Interviewer: The target is a colicin D domain-containing protein from Haloferacaceae.

Target sequence: MGDRHRNSGASTPEKFKHASDFGVSGSWNKENKQKFKRALIDHITDSDTIVIDGTYHNKPVIHLFNTVTNNNVITSQSGEFISGWALSEDQKKHITTTGDL

Starting nanobody sequence: EVQLVESGGGLVQAGGSLRLSCAASGSTFFFILQRWYRQAPGKQRELVASIENTRGIKYVDSVKGRFTISRDNAENTLYLQMNSLKPEDTAVYYCWDLGVGFFHFGYWGQGTQVTVSS

The predicted pose of the binder on its target:
Amino acid sequence: MGDRHRNSGASTPEKFKHASDFGVSGSWNKENKQKFKRALIDHITDSDTIVIDGTYHNKPVIHLFNTVTNNNVITSQSGEFISGWALSEDQKKHITTTGDL
Amino acid sequence: EVQLVESGGGLVQAGGSLRLSCAASGSTFFFILQRWYRQAPGKQRELVASIENTRGIKYVDSVKGRFTISRDNAENTLYLQMNSLKPEDTAVYYCWDLGVGFFHFGYWGQGTQVTVSS
């Protein structure tokens, strides 16, 4: 496994485009990648974050959903980061009822 | 790659005890934060207990005084001692380790079934 991050700040990879929802803004560079990783760890370990078994694009995933911030982090069942963003109210209803996004 | 393997589950009568183990293979526990979760049928996974490297141990209220989390760093093994078991403790129990893969957040075991009969 490896995150192949050869970006020089010209564009943000799709799975990282919502870093500002987690309090990380600015260009896609080494510093901001580490800040985003830290923010994701803080999110995952937060006491208000619950675990929801569900799907994303019809694949089995784990949602790590914070009920206070409405941020959701999606990982594979093995824990690999897939994506994350602040959910809309409709998305929140979906994952808390069916686990699907 | 870290693999976590739970064992020690089974069928036990109410009031009984079980000791769950979670062994890391392929790699070691990161030793920062480990947790036990459980999932009863039709419910979301719930935190049961956590052990943090520098900050001690926390339990959900429903298990305080009955369950004890511990770890053996030399054996890379996390434990959950479950005493005074009740039917409402019936669930699949999962261990979890924070880990430190690059953008790999948390490692889950496959779970071990605990069934407490009345």
């Amino acid at each position: 496994m490896g995150d192949r991050h050869r970006n020089s700040g010209a564009s943000t990879p799709e799975k990282f485009k919502h870093a500002s929802d987690f309090g990380v803004s600015g260009s896609w560079n080494k510093e901001n990648k580490q800040k985003f990783k830290r923010a994701l760890i803080d999110h995952i370990t937060d006491s208000d974050t619950i675990v929801i078994d569900g799907t994303y694009h019809n694949k089995p995933v784990i949602h790590l959903f914070n009920t206070v911030t409405n941020n959701n982090v999606i990982t594979s069942q093995s824990g690999e980061f897939i994506s994350g963003w602040a959910l809309s109210e409709d998305q929140k209803k979906h994952i808390t009822t069916t686990g699907d996004l | 790659e870290v693999q976590l393997v739970e064992s020690g589950g089974g069928l036990v009568q109410a009031g009984g005890s079980l000791r769950l183990s979670c062994a890391a293979s392929g790699s070691t526990f990161f030793f920062i934060l480990q947790r036990w979760y459980r999932q009863a049928p039709g419910k979301q996974r719930e935190l049961v207990a956590s052990i943090e490297n520098t900050r001690g141990i926390k339990y959900v209220d429903s298990v305080k005084g009955r369950f004890t989390i511990s770890r053996d760093n030399a054996e890379n093994t996390l434990y959950l001692q479950m005493n005074s078991l009740k039917p409402e403790d019936t669930a699949v129990y999962y261990c979890w380790d924070l880990g430190v893969g690059f953008f790999h957040f948390g490692y889950w075991g496959q779970g071990t079934q605990v069934t407490v009969s009345s």

All structures and binding effects here are computed rather than measured.

The first trial is L98Y in the binder's CDR3, numbering sequentially along each chain. L98 only grazes target I41 and T45. Is the variant predicted to be affinity-enhancing, affinity-reducing or neutral?

Designer: Affinity-reducing, in the prediction, so the starting design remains the current lead. The variant has no reliable placement on the target. Tyrosine may be too bulky here.

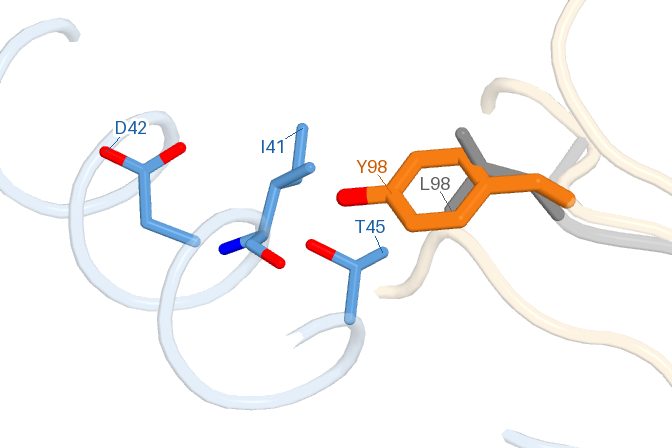
L98Y laid onto the earlier pose near target I41, D42 and T45, with the old side chain gray, the new one orange and target residues blue. Throughout, dashed lines are the polar contacts of just the one model drawn; the text counts only contacts that most of the models share.

Interviewer: Binder W96, also in CDR3, rests against target I44. How is binding affected by W96L?

Designer: Negatively, as modelled, and no dependable pose emerges. Leucine keeps the hydrophobic character but may be too small to cover that helix residue as tryptophan does.

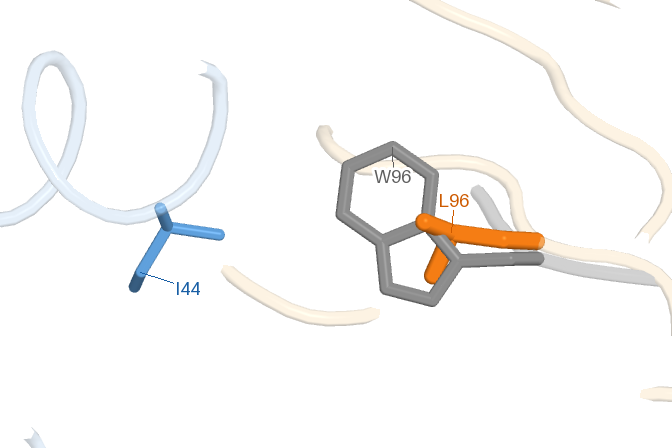
W96L laid onto the earlier pose, beside target I44.

Interviewer: Take L33P, G101S and H104Y together. Binder L33 in CDR1 contacts target T45. In CDR3, G101 brushes target K37, while H104 lies along target S78, G79 and E80, hydrogen-bonding to the S78 backbone. True or false: predicted binding changes very little.

Designer: False; it is predicted to deteriorate, and the pose is uncertain. Proline might distort the binder's backbone, but any of the three substitutions could be responsible.

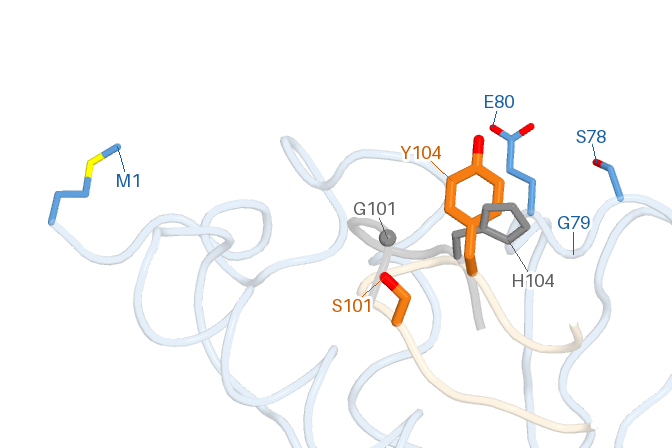
H104Y and G101S, with target M1, S78, G79 and E80.

Interviewer: Now F103D, H104Q and G106Y, all in CDR3. Binder F103 nestles among target F16, F36, K37, L40 and F81, pairing backbones with F81. H104 bonds to target S78, and G106 skims target S78 and G79. Does this set bind better?

Designer: Yes, predicted binding goes up, and this becomes the current lead. Y106 packs against target L64, T75 and G79 and hydrogen-bonds to T75. D103 gives up the hydrophobic cluster for hydrogen bonds to the backbone of target G9 and A10. The bonds to target F81 and S78 survive. Binder L98 also settles against target I41, and G101 gains a backbone bond to target K37. Tyrosine plausibly fills space that glycine leaves empty, though its share isn't isolated.

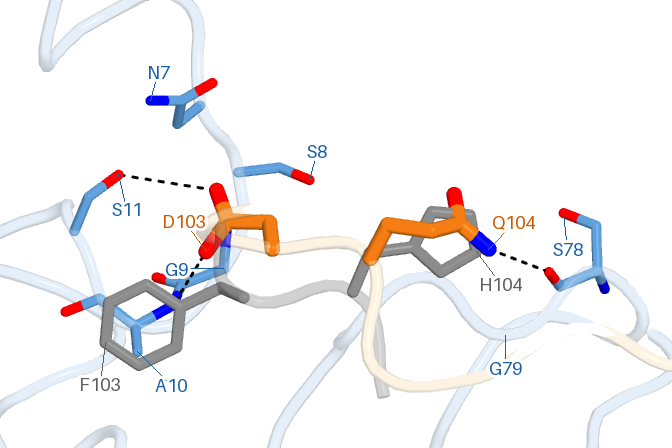
F103D and H104Q, with target N7 through S11, S78 and G79.

Interviewer: Binder Q34 in CDR1 has no lasting contact with the target. Would you class Q34G as enhancing, reducing or neutral for affinity?

Designer: Enhancing, by the computation, so it joins the current lead. G34 makes no lasting contact either, which leaves the gain unexplained. Glycine may let its binder neighbours, L33 and R35, sit more comfortably.

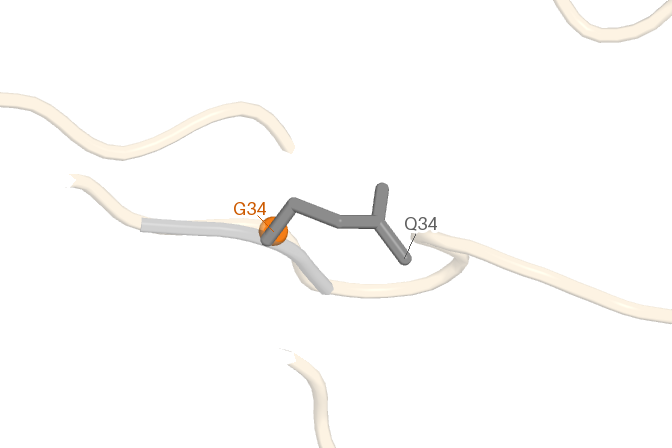
Q34G, with no target residue close enough to draw.

Interviewer: Binder F105 sits among target K37, L40, I41, I44 and F81, and its backbone bonds to that of target G79. What does F105N do to binding?

Designer: It lowers predicted binding sharply. The binder adopts a different pose, with N105 just brushing target H5. A small polar amide probably cannot replace a ring in that largely hydrophobic pocket.

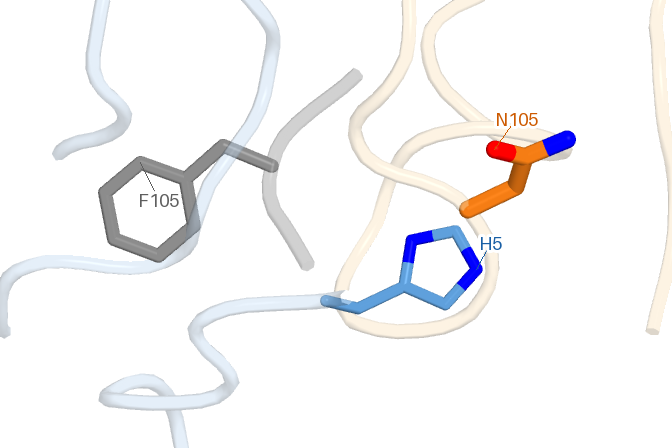
F105N near target H5, with the old binder laid onto the new pose.

Interviewer: F105L replaces that same pocket-filling ring with leucine. True or false: against the current lead, expected binding changes very little.

Designer: True, as predicted, and the current lead keeps F105. L105 holds the same contacts except target I41. Binder F102 loses a backbone bond to target K37, while D103 gains bonds to target S11. The pocket seems to need hydrophobic bulk more than aromaticity.

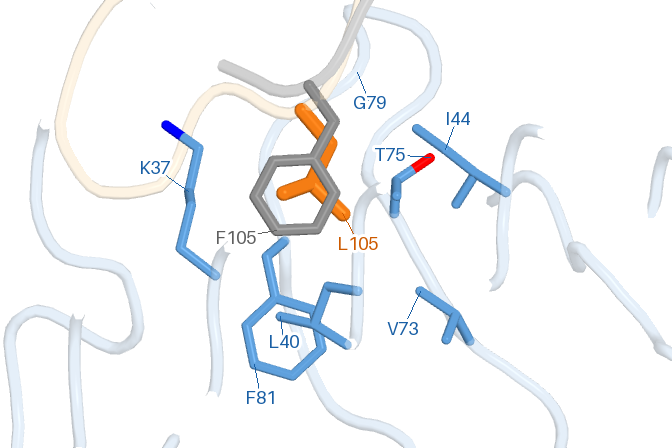
F105L among target K37, L40, I44, G79 and F81.

Interviewer: Consider R35N, L98G and F102Q. Binder R35 in CDR1 leans on target T45 and bonds to its backbone. L98 contacts target I41, and F102 lies against target K33 and K37, with a backbone bond to K37. Is binding any better?

Designer: No, it is predicted to be worse. N35 hardly reaches target T45, G98 loses contact, and Q102 moves to target S11. New contacts elsewhere, including a salt bridge from binder R55 to target D42, apparently don't make up for the lost packing along the helix. The blame can't be divided among the three.

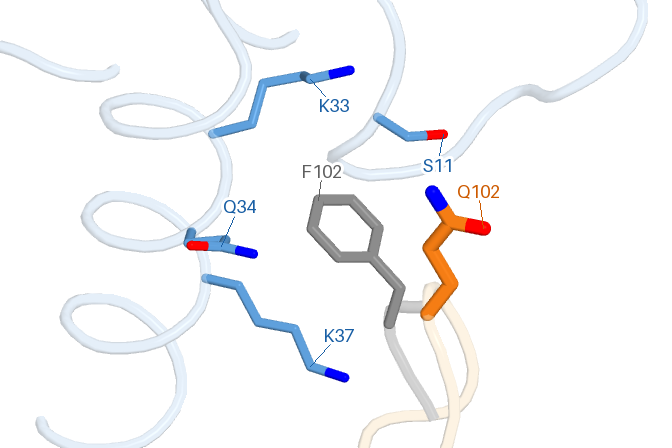
F102Q, with target S11, K33, Q34 and K37.

Interviewer: With binder L98 now resting on target I41, how would you classify L98Y in the current lead?

Designer: As strongly affinity-reducing in the prediction. Y98 still packs against target I41, so the contacts don't account for the drop. The longer, rigid side chain may crowd its surroundings.

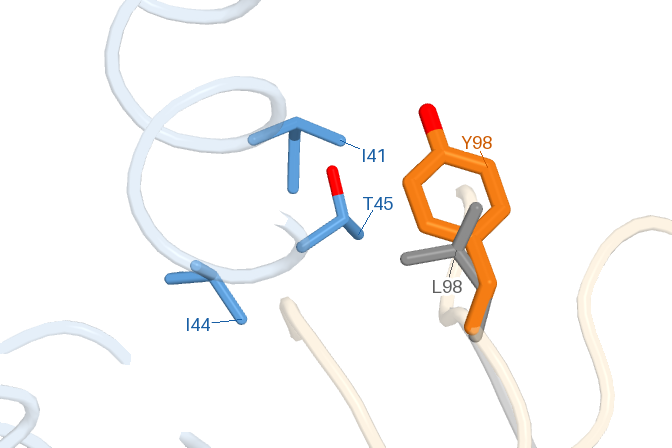
L98Y beside target I41, I44 and T45.

Interviewer: In the current lead, D103 forms a salt bridge with target K15 and pairs backbones with target F81. Y106 covers target L64, T75 and G79. How is binding affected by D103E with Y106L?

Designer: Very negatively, as computed. E103 merely grazes target E80, with both bonds gone. L106 touches target I44 and G79 but gives up L64 and T75. Glutamate may be too long despite its matching charge, and leucine lacks a hydrogen-bonding hydroxyl; either could matter.

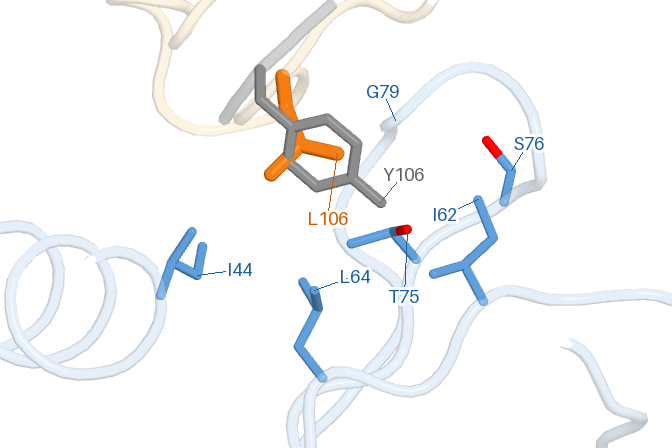
Y106L, with target I44, I62, L64, T75, S76 and G79.

Interviewer: Binder T54 in CDR2 makes no consistent target contact. True or false: T54G leaves modelled binding much as it is.

Designer: False; modelled binding deteriorates greatly. G54 has no consistent contact either, so the interface offers no explanation. Perhaps threonine helps hold the loop's shape.

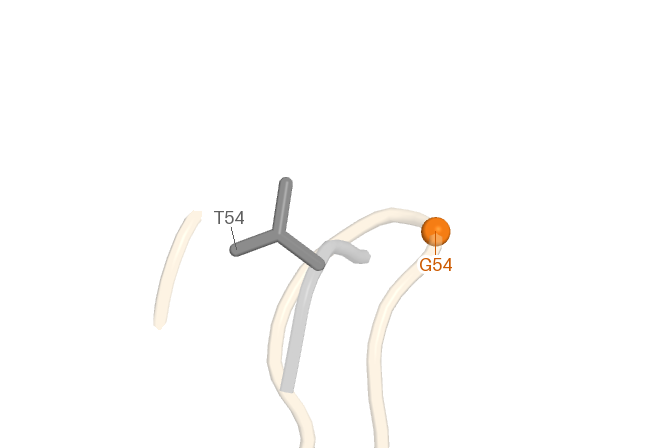
T54G, with the old binder laid onto the new pose and no target residue near enough to draw.

Interviewer: Binder G101 and F102 both make backbone hydrogen bonds to target K37, and F102 lies against target K33 and K37. Do G101S and F102G together improve binding?

Designer: Yes, computed binding goes up, and both enter the current lead. S101 has no stable contact and G102 only skims target K37. However, binder L98 now packs against target T45, V100 against target I41, and framework W108 against target V51. The altered loop may let these nonpolar side chains seat better, though neither substitution is isolated.

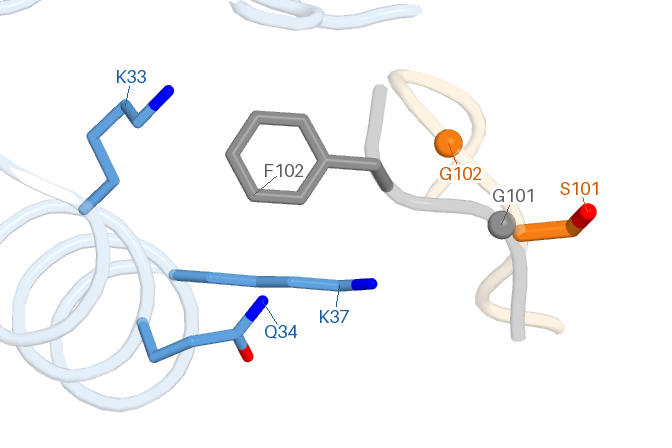
F102G and G101S near target K33, Q34 and K37.

Interviewer: Binder F31 in CDR1 has no regular target partner, and L98 rests on target T45. Is F31L with L98Y enhancing, reducing or neutral?

Designer: It greatly reduces predicted affinity. L31 finds no partner, and Y98 contacts target I41 instead of T45. That fits the earlier tyrosine results, although F31L may contribute.

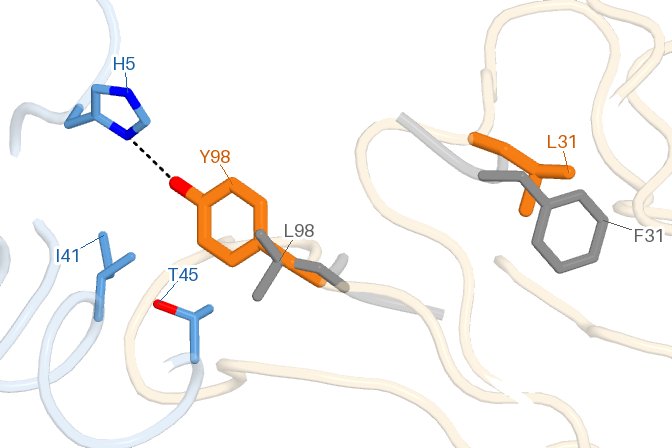
L98Y and F31L, with target H5, I41 and T45.

Interviewer: Binder R35 holds target T45, and Y106 hydrogen-bonds to target T75 while covering L64 and G79. How does binding respond to R35P with Y106N?

Designer: Predicted binding falls steeply, and no trustworthy pose is found. Proline cannot supply arginine's side-chain hydrogen bonds and asparagine lacks tyrosine's ring, so two separate footholds may be weakened at once.

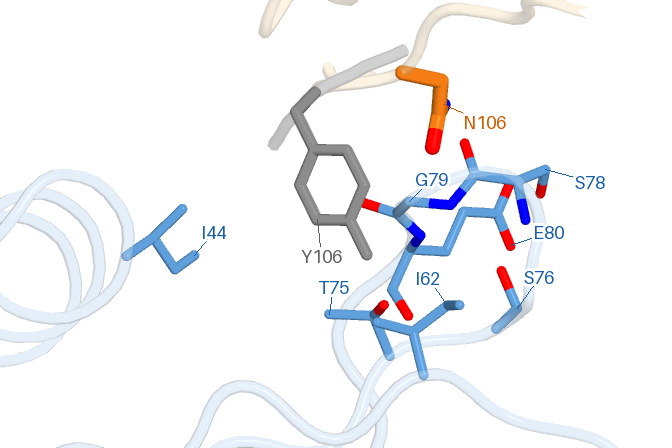
Y106N laid onto the earlier pose, near target I44, I62, T75 and G79.

Interviewer: Next are L98S, D103E and Q104Y. Binder L98 meets target T45, D103 engages target K15 and F81, and Q104 bonds to the backbone of target S78. True or false: predicted binding hardly moves.

Designer: False; it is expected to deteriorate severely. S98 scarcely reaches target T45, and E103 only brushes target R6 and S8. Y104 lies along target S78, G79 and E80 without the hydrogen bond. Both variants with E103 lose the salt bridge, which suggests that length matters, but both carry other substitutions too.

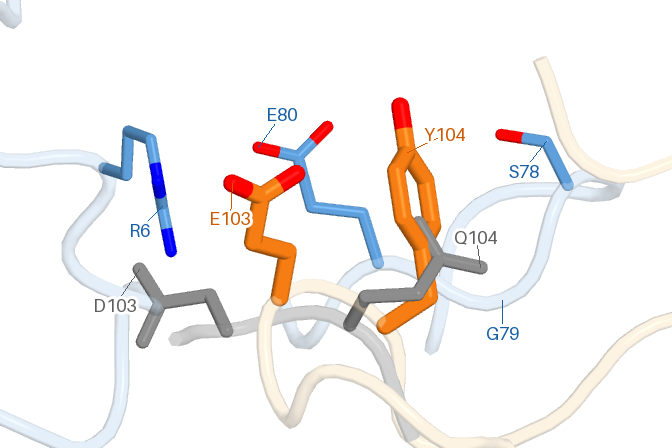
D103E and Q104Y near target R6, S78, G79 and E80, with the old binder laid onto the new pose.

Interviewer: Binder G102 lightly touches target K37, while Y106 occupies the patch at target L64, T75 and G79. Does G102A with Y106N bind better?

Designer: No, it binds far worse in the prediction. A102 grazes target H5 and K37. N106 makes only glancing contacts and no hydrogen bond to target T75. Binder R35 and V100 also lose their packing against the helix. Asparagine is probably too short for the patch, though alanine could also restrict the loop.

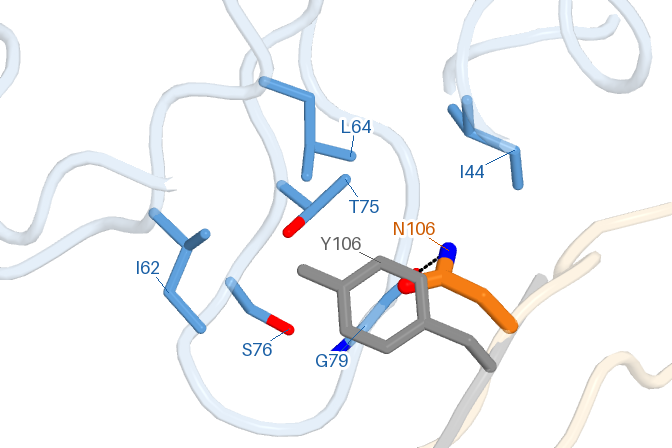
Y106N, with target I44, I62, L64, T75, S76 and G79.

Interviewer: D103T and Y106R replace the binder's salt-bridge partner for target K15 and its ring over target L64 and T75. How do you classify that pair?

Designer: Heavily affinity-reducing, as modelled, with no convincing placement on the target. Threonine removes the negative charge, and arginine brings a positive one to a partly hydrophobic patch. Either could plausibly unsettle the interface.

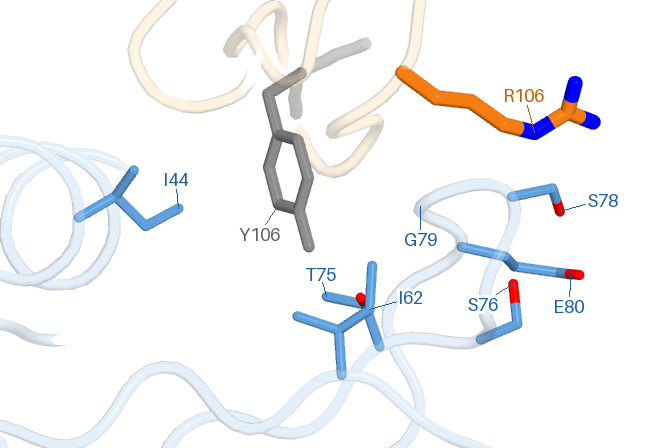
Y106R, with target I44, I62, T75 and G79 among the residues drawn.

Interviewer: Binder L98 contacts target T45, and F105 fills the pocket around target L40, I44 and F81. How is binding affected by L98I with F105Y?

Designer: It isn't, really, according to the prediction, so the current lead stands. I98 and Y105 reproduce the old contacts, and D103 adds a bond to the backbone of target S11. Both substitutions roughly preserve size and nonpolar surface, which probably explains the tolerance.

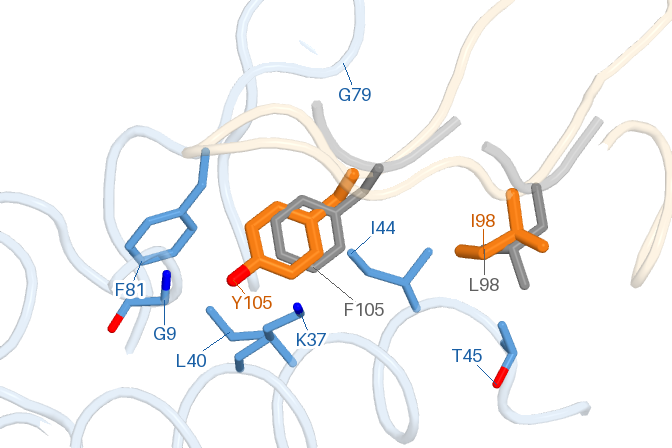
F105Y and L98I, with target K37, L40, I44, T45 and F81.

Interviewer: Now take L98Y alone in this lead, where the leucine lies against target T45. True or false: it makes little difference to expected binding.

Designer: False; computed binding deteriorates markedly. Y98 reaches both target I41 and T45, and binder K58 gains a hydrogen bond to target S47, so the contacts don't explain the loss. Accommodating the ring may strain the binder.

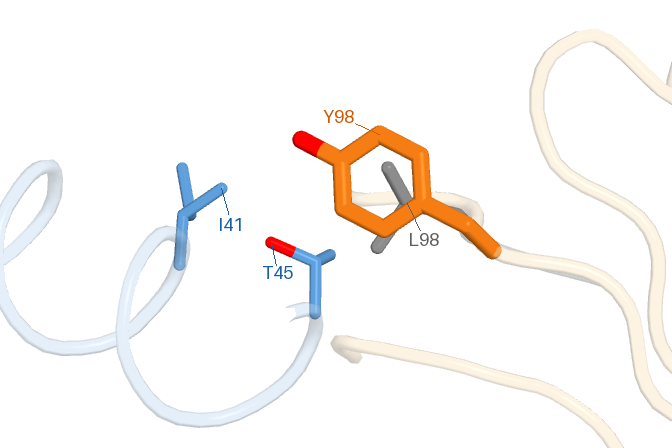
L98Y beside target I41 and T45.

Interviewer: Which design comes out best overall?

Designer: The one carrying Q34G, G101S, F102G, F103D, H104Q and G106Y. It is predicted to bind far better than the start, with a confidently modelled interface.

Its sequence is: EVQLVESGGGLVQAGGSLRLSCAASGSTFFFILGRWYRQAPGKQRELVASIENTRGIKYVDSVKGRFTISRDNAENTLYLQMNSLKPEDTAVYYCWDLGVSGDQFYYWGQGTQVTVSS

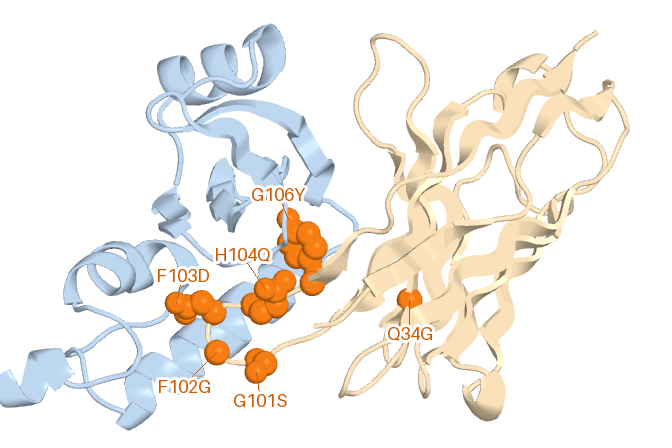
The whole final complex, with the target pale blue, the binder pale orange and side chains that differ from the start as orange spheres.

Interviewer: What does this target want from a binder?

Designer: The predictions favor a CDR3 that packs against the target helix from K37 to T45 while hydrogen-bonding to the backbone of target S78, G79 and F81. Binder position 105 needs hydrophobic bulk: phenylalanine or leucine serves, as does tyrosine alongside L98I. Position 96 prefers tryptophan to leucine, and 98 suits a medium aliphatic side chain.

They also favor a trio that arrives together: aspartate at 103 facing target K15, glutamine at 104 bonding to target S78, and tyrosine at 106 over target L64 and T75. Serine at 101 with glycine at 102 helps, as does glycine at 34, probably indirectly. Around this core, binder L33 and R35 hold target T45, and V100 meets target I41. The binder's framework residues Y37, R45 and W108 cover target V51, while its Q39 and R45 engage target D53.

The predictions argue against tyrosine at binder position 98, asparagine at 105 and glycine at 54, even though 54 has no steady target contact. Every combination that replaces D103 or Y106 is also predicted to bind far worse, so both are best kept.